# Minibinder design against a DYW domain-containing protein

This site posed a problem of mixed chemistry: a binder had to cover small aliphatic side chains and aromatic rings while accommodating the carboxylates and lysine among them. The target was a DYW domain-containing protein from Mesangiospermae, possibly a single domain of it, and the binder had 63 residues and three helices.

Target sequence: MWCPRCTACLERCVRPPELAAMEQCRIIHGHALVAGFDRNVVVGTALIDAYGKAGHVFDARRVFDENVRLLNVVAWNAMLSGYAQQGDKNSVLELFHLLETRGFSPDEYSFLAVLTAFSNAGLASESEKWIEKMRVRYGLEPGLEHYTCLIGAFGRAGRLEDAEKIAMEMPFEPDAAVWRALLSSSALHGAPDMALRMAHRLLEVNPYDDSAYVIAANGLSASGRWDEVAEMRKMMKDRRVRKEGGRSWIEVKGEVHVFLAGDRNHERAEKIYAKLEELIEECEKLGYVPIWKEMLHKVEEREKTRALWYHSEKLALAFGLVSGTPPGKALRIVNNLRICRDCHESFKYINRVVEREIIMRDVNRYHRIFNGSCTCGDIW

Starting binder: RRRYRRFRRLLARALDDFAENGMDEEGFLEAIRIFFLFIFSDDSDNRFGRFRFRYIYDRLFDN

Backbone model:
């Protein structure tokens, strides 16, 4: 049953950059070990950074611990960044304090790691305290990146007017990242007028930013402003800005598998879909309620639930479960898009059903799901 | 994605040369530098990714 010319088959062969980076990281690590260069501080730092970027924070920490006597502040900052990208603020804070105990001086990158973790958690007051600490205690001037984290923390906390005030009063011109943070936060917190203003500013900086159109449209949709949703979608189409189709990847036993929504071309599709049916029932027993407000089609309730569960994220997760992966190992999924609300909610219930940590890398961040909750605090 | 594939090929060549011919630490560090460029090619449009790259790359390779 081969279809070599269909789009789904062609897309199945494409590997995401994050997984390709991980493959190269393991290869280089192996070469360093065999050649005896694994104790070089440049090699160690590069490996820590690469593993952290790939979401393999345990491997990054192992390299860090094995070389700790040789490492300098750059390597410590790479490890901090790895934890920050996971949204693991506790590990970031512990390592920051340990860095000081070992006699190193935190620098602008050390503080960026802390503020990134706080921004992802929506900790506005803590972010303010640490910006002040950076300036007053350490004599370090916050850069645009630090202010962007501060704005993000305030936006996620729902303090939208304060976030905008910071953006207008900081000693830097706002760029696309600042406008996108404000846009996302205003859409998240049901402020569609602000979302439209921020989308306009973002499009002035980058007219082809698909996130500007999509995020604003979602915020307008949540507010029932359908005429304006149609205007945004028309503008996006007229400028030939394409929304990329959703894809999810998972690596199992050294092989990368790719899934599209409703994908039935995988050789193990029958087992995957059977597993999803089982998981749906178990999650419903725990109180899971599908989030289908974005589905406008006239479909029976049971069919709506199944449509939501055939998203690429859930297919990839089910494949990881039926493929004999060790029960103690985290399930690692990569998306090319932001994880949808229903997938994010359902993954928390699935985590409780199967008792396996789920690590999801979407376009924006890592979502680490364990103990029935996500490190993002449900604000992403 | 063209830059991503270009760096991927350069990295593969450097690692193959290392495996076949052996190389000293300086040669391996050059492969590491190409590896960093390979990883960065995906982050080049992300300002936070550029900040991370500049911080680490400059301190490891450019001094």
């Amino acid at each position: 049953m081969w279809c070599p010319r269909c789009t789904a088959c062609l897309e199945r062969c494409v590997r995401p950059p994050e997984l390709a980076a991980m493959e190269q990281c393991r290869i280089i690590h192996g070469h360093a070990l065999v050649a005896g260069f694994d104790r070089n501080v440049v090699v160690g730092t590069a490996l820590i950074d690469a593993y952290g970027k790939a979401g393999h924070v345990f491997d990054a920490r192992r390299v860090f611990d094995e070389n700790v006597r040789l490492l300098n502040v750059v390597a410590w900052n790479a490890m901090l960044s790895g934890y920050a990208q996971q949204g693991d603020k506790n590990s970031v804070l512990e390592l920051f304090h340990l860095l000081e105990t070992r006699g190193f001086s935190p620098d602008e990158y050390s503080f960026l790691a802390v503020l990134t973790a706080f921004s992802n958690a929506g900790l506005a007051s803590e972010s303010e305290k640490w910006i002040e600490k950076m300036r007053v205690r350490y004599g370090l001037e916050p850069g645009l990146e630090h202010y962007t984290c501060l704005i993000g923390a305030f936006g996620r906390a729902g303090r939208l007017e304060d976030a905008e005030k910071i953006a207008m009063e900081m000693p830097f011109e706002p760029d696309a990242a600042v406008w996108r943070a404000l846009l996302s936060s205003s859409a998240l917190h049901g402020a569609p007028d602000m979302a439209l203003r921020m989308a306009h500013r973002l499009l002035e900086v980058n007219p082809y930013d698909d996130s500007a159109y999509v995020i604003a449209a979602n915020g307008l949709s949540a507010s029932g402003r359908w005429d304006e949703v149609a205007e945004m979608r028309k503008m996006m189409k007229d400028r030939r800005v394409r929304k990329e189709g959703g894809r999810s990847w998972i690596e199992v036993k050294g092989e990368v598998h790719v899934f599209l929504a409703g994908d039935r071309n995988h050789e193990r599709a029958e087992k995957i879909y059977a597993k999803l049916e089982e998981l749906i029932e178990e999650c419903e027993k725990l109180g899971y309620v599908p989030i289908w407000k974005e589905m406008l089609h006239k479909v029976e309730e049971r069919e709506k639930t199944r449509a939501l569960w055939y998203h690429s994220e859930k297919l990839a997760l089910a494949f990881g479960l039926v493929s004999g992966t060790p029960p103690g190992k985290a399930l690692r999924i990569v998306n090319n898009l932001r994880i949808c609300r229903d997938c994010h909610e359902s993954f928390k219930y699935i985590n409780r059903v199967v008792e396996r940590e789920i690590i999801m890398r979407d376009v924006n961040r890592y979502h680490r799901i364990f103990n029935g909750s996500c490190t993002c605090g449900d604000i992403w | 994605r063209r830059r991503y594939r270009r760096f991927r090929r350069l990295l593969a060549r450097a690692l193959d040369d290392f495996a076949e011919n052996g190389m000293d630490e300086e040669g391996f560090l050059e492969a590491i530098r190409i590896f960093f460029l390979f990883i960065f090619s995906d982050d080049s449009d992300n300002r936070f990714g550029r900040f991370r790259f500049r911080y680490i790359y400059d301190r490891l390779f450019d001094n």

All structures and effects came from computation, not experiment. Each candidate was compared with the parent sequence, the best design up to that point. Mutated positions always refer to the binder.

1. F to Y at position 18, M to K at 23, D to T at 24 and R to S at 47 made little difference to predicted binding. S47 gave up the arginine's salt bridges to target E145 and D175 and its hydrogen bond to T148, while Y18 lost target H31 and A35. The contacts did not explain why this cost so little. The parent was kept.

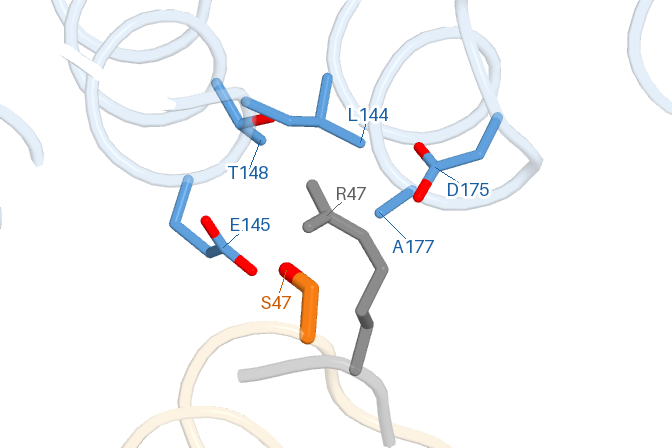
R (gray) to S (orange) at position 47, with target L144, E145, T148, D175 and A177 in blue. The close-ups each come from a single predicted structure, whose polar contacts are dashed; the text counts only contacts that most of the models share.

2. Incorporating Y to V at position 4, F to I at 28 and L to N at 60 was predicted to reduce affinity sharply. No reliable bound structure emerged, and the parent stayed. Binder F28 had nestled among target H31, A32, F37 and V43, and L60 against target V42 and T45, so lost nonpolar contact was a plausible cause.

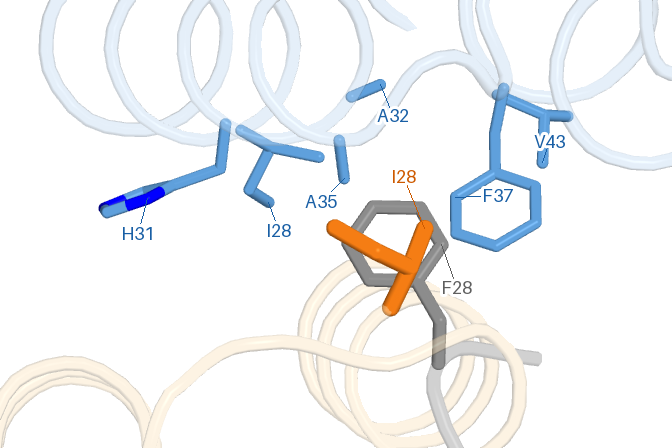
F to I at position 28, with target H31, A32, F37 and V43.

3. The mutant with F to Y at position 18, M to G at 23 and D to I at 42 was expected to bind more avidly and became the parent. I42 reached target A21 as well as P17, a nonpolar patch that probably suited it better than a carboxylate. Y18 retained only target F37, which G23 merely grazed, and binder R52 lost its salt bridge to target D49. No single mutation could be credited.

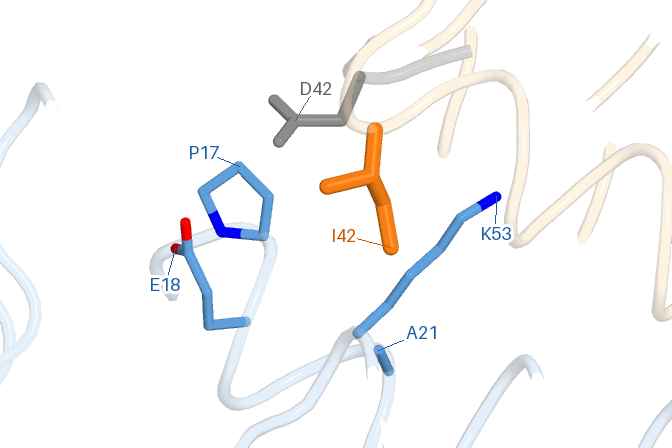
D to I at position 42, with target P17, E18, A21 and K53.

4. For L to H at position 11, E to S at 25, I to D at 32 and R to M at 52, the computed change in binding was a large decrease. The binder could not be placed with confidence, and the parent stood. The old side chains had touched target I28, F37, V43 and Y109, respectively, with E25 also hydrogen-bonding to target N40. Putting a charge against V43 may have been especially costly.

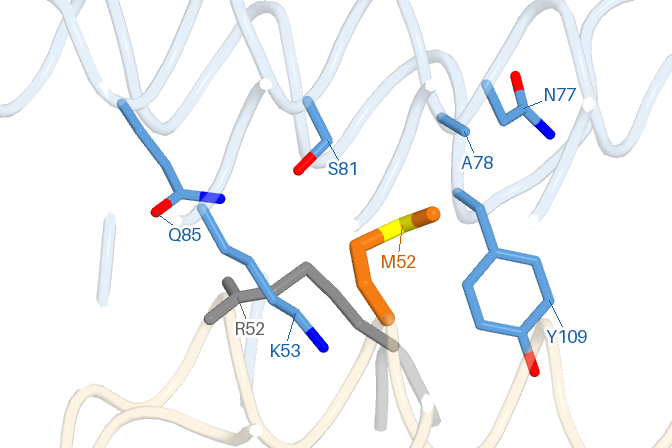
R to M at position 52, with target K53, N77, S81, Q85 and Y109.

5. With F to L at position 38, I to K at 39, D to R at 43 and R to Y at 47, the binder was expected to bind less tightly and was set aside. L38 lost target A20, K39 lost A21 and K53, and Y47 hydrogen-bonded to target T148 but formed no salt bridges. Added positive charge near target K53 may also have hurt.

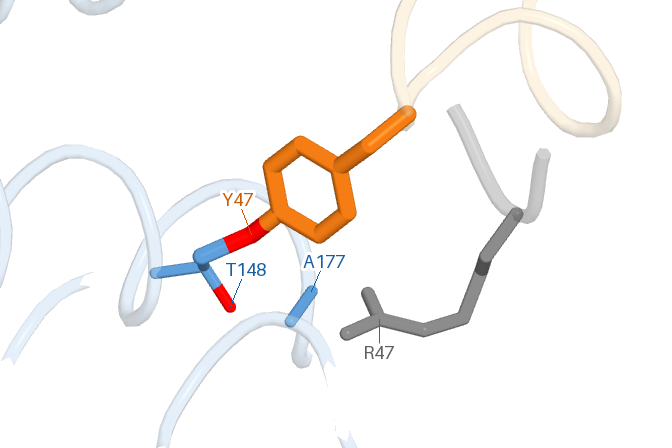
R to Y at position 47, with target T148 and A177 and the old binder overlaid on the new pose.

6. Judged against the parent sequence, the variant with I to V at position 32, F to M at 38 and I to V at 39 had a firmer predicted hold and was carried forward. The smaller side chains still met target V43, Q24, A50 and K53. Binder Y4 gained hydrogen bonds to the backbone of target A20 and A21, and binder D43 paired with K53. Reduced bulk perhaps let the helices settle differently.

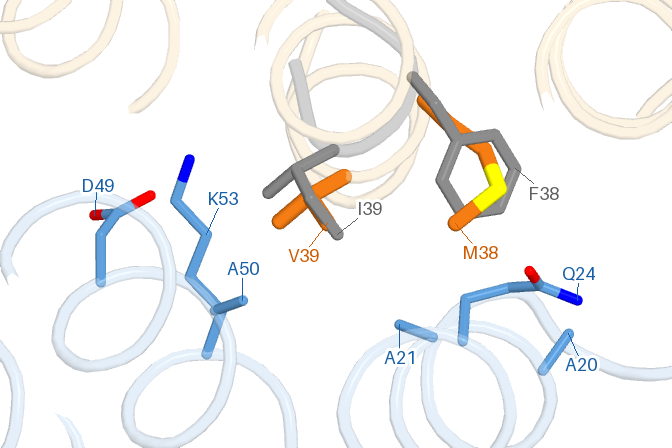
I to V at position 39 and F to M at 38, with target A20, A21, Q24, A50 and K53.

7. F to S at position 28, F to N at 51 and I to N at 56 amounted to a large predicted loss for binding. There was no dependable model of the complex, and the parent remained. Small polar groups presumably could not replace the hydrophobic cover that binder F28 gave target F37 and V43, or that binder F51 and I56 gave target Y109.

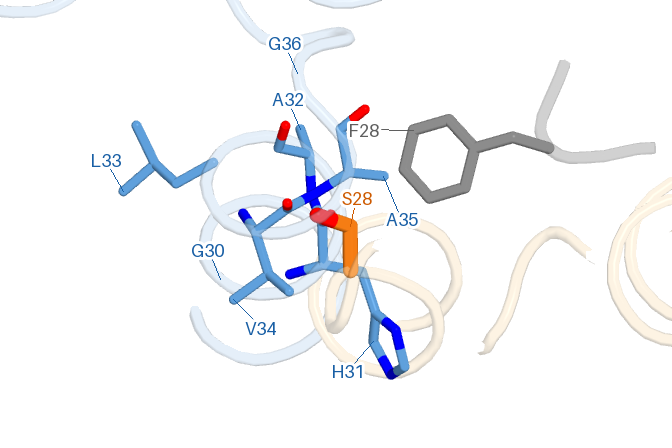
F to S at position 28, overlaid on the earlier pose, with target G30 through G36.

8. Incorporating Y to E at position 18, V to L at 39 and R to I at 52 reduced predicted affinity, so the parent was retained. E18 only brushed target F37, where the ring had rested, and binder Y4 lost both backbone hydrogen bonds. L39 exchanged target K53 for A21, while I52 kept target Y109. The losses apparently outweighed a new salt bridge from binder R59 to target E108.

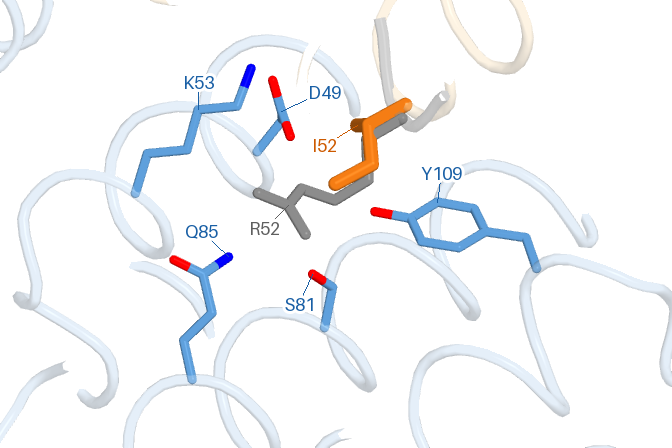
R to I at position 52, with target D49, K53, S81, Q85 and Y109.

9. The mutant with F to Y at position 36, F to R at 48 and R to L at 52 was expected to bind much like the parent and was not adopted. Y36 added a hydrogen bond to target D49, but R48 only skimmed target L112, E145 and C149, which the ring had covered. L52 still met target Y109. Gains and losses may have cancelled.

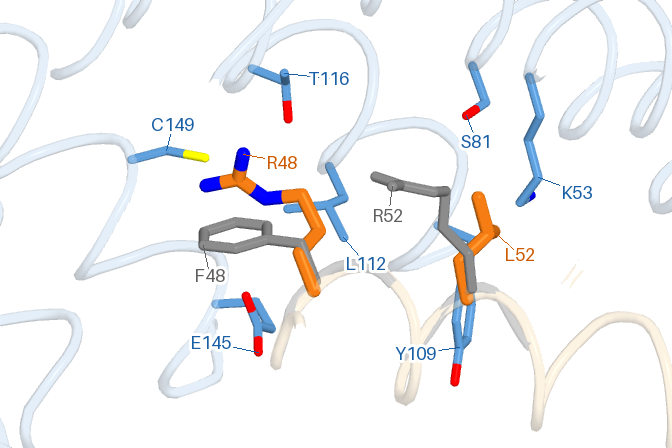
F to R at position 48 and R to L at 52, with target Y109, L112, E145 and C149.

10. For F to Y at position 28, R to I at 47 and R to P at 52, the computed change in binding was a steep decrease, leaving the parent in place. Y28 kept its neighbours and hydrogen-bonded to the backbone of target I28 and A32, whereas I47 lost both salt bridges. Since other candidates had tolerated losing either arginine, strain from proline in the third helix was a reasonable suspect.

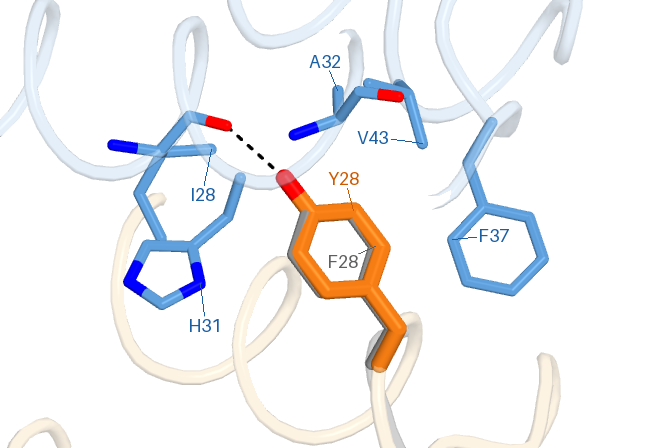
F to Y at position 28, with target I28, H31, A32, F37 and V43.

11. With V to D at position 32, F to D at 35 and Y to M at 55, the binder was expected to bind far less tightly and was dropped. No trustworthy pose was found. The new carboxylates would have faced largely nonpolar surface at target V43, C25, I28 and A50, where shedding water was probably costly. Methionine also lacked the hydroxyl available for Y55's hydrogen bonds to target N77 and D107.

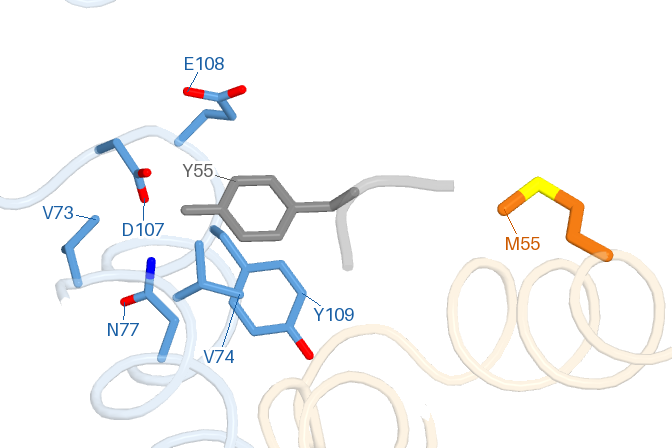
Y to M at position 55, overlaid on the earlier pose, with target V74, N77, D107 and Y109.

12. Judged against the parent sequence, the variant with D to T at position 24, F to Y at 40, F to Y at 51 and I to L at 56 had a firmer modelled hold and replaced it. Where F40 had only grazed target K53, Y40 lay against it and hydrogen-bonded to target D49, a plausible though unisolated source of the gain. T24 and Y51 kept their predecessors' contacts, and L56 retained only target D49.

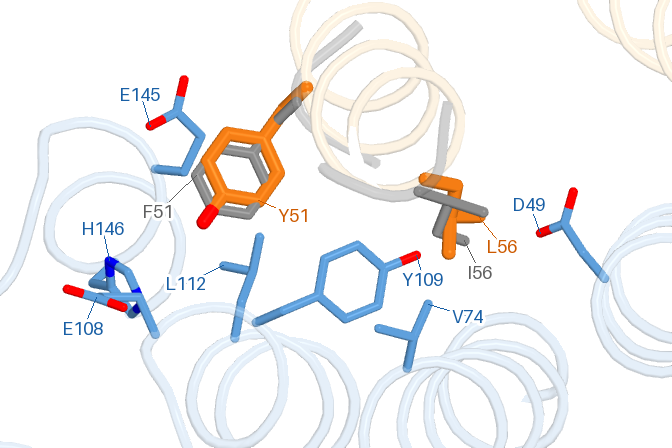
F to Y at position 51 and I to L at 56, with target D49, V74, Y109, L112 and E145.

13. R to F at position 8, L to K at 37 and V to D at 39 were about neutral for predicted binding, and the parent stayed. F8 leaned on target Q24, while K37 found no lasting partner. D39 formed a salt bridge with target K53 but sat near target D49, so repulsion may have offset attraction.

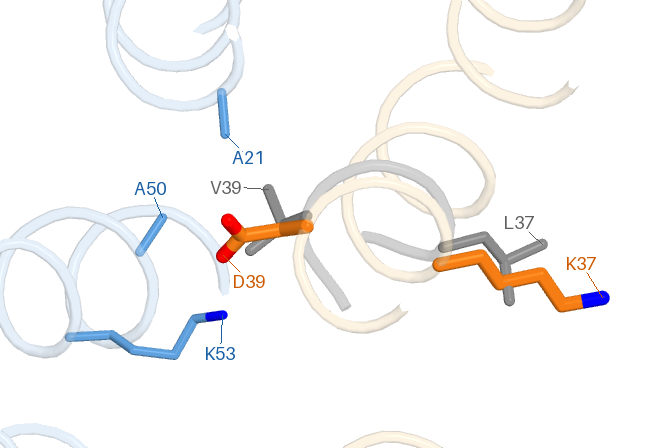
V to D at position 39 and L to K at 37, with target A21, A50 and K53.

14. Incorporating Y to F at position 4, F to M at 28 and V to D at 39 left predicted affinity essentially unaltered, and the parent was kept. F4 lost the tyrosine's hydrogen bonds, and M28 retained target H31, A32 and F37 but not V43. D39 again paired with target K53, perhaps compensating, although binder Y40 lost its hold on target D49.

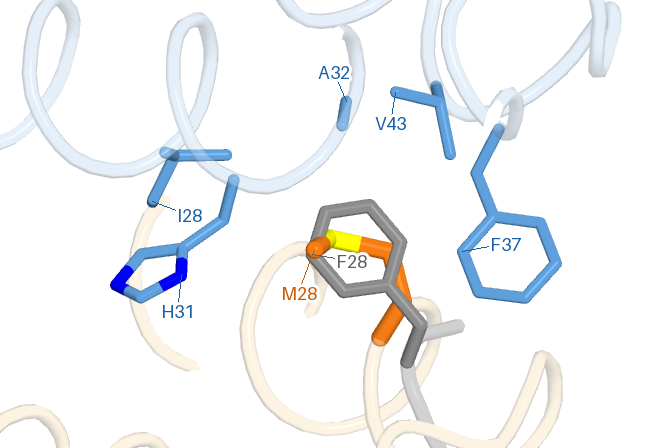
F to M at position 28, with target I28, H31, A32, F37 and V43.

The best design was candidate 12, which also carried the mutations of candidates 3 and 6. It had a confidently modelled interface and was predicted to bind far better than the start.

Final binder: RRRYRRFRRLLARALDDYAENGGTEEGFLEAVRIFFLMVYSIDSDNRFGRYRFRYLYDRLFDN

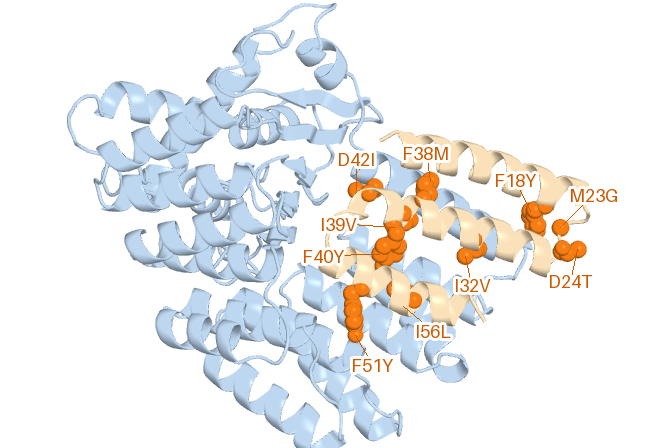
The final complex, with the target pale blue, the binder pale orange and side chains changed from the start as orange spheres.

The predictions favored hydrophobic binder residues over the target's nonpolar patches: F28 (methionine was tolerated) by target F37, F35 by C25 and I28, and I42 by P17, with moderate bulk at binder positions 32, 38 and 39. They favored tyrosine where a ring could also hydrogen-bond: position 4 to the target backbone, 40 to target D49, and 55 to target N77 and D107. Binder F48 and Y51 covered target L112, and R47 paired with target E145 and D175, although R47 and F48 were each replaced in a neutral candidate. They disfavored combinations with aspartate at 32 or 35, isoleucine or serine at 28, positive charge at 39 and 43, or proline in the third helix. Because mutations always came in groups, these preferences remained inferences.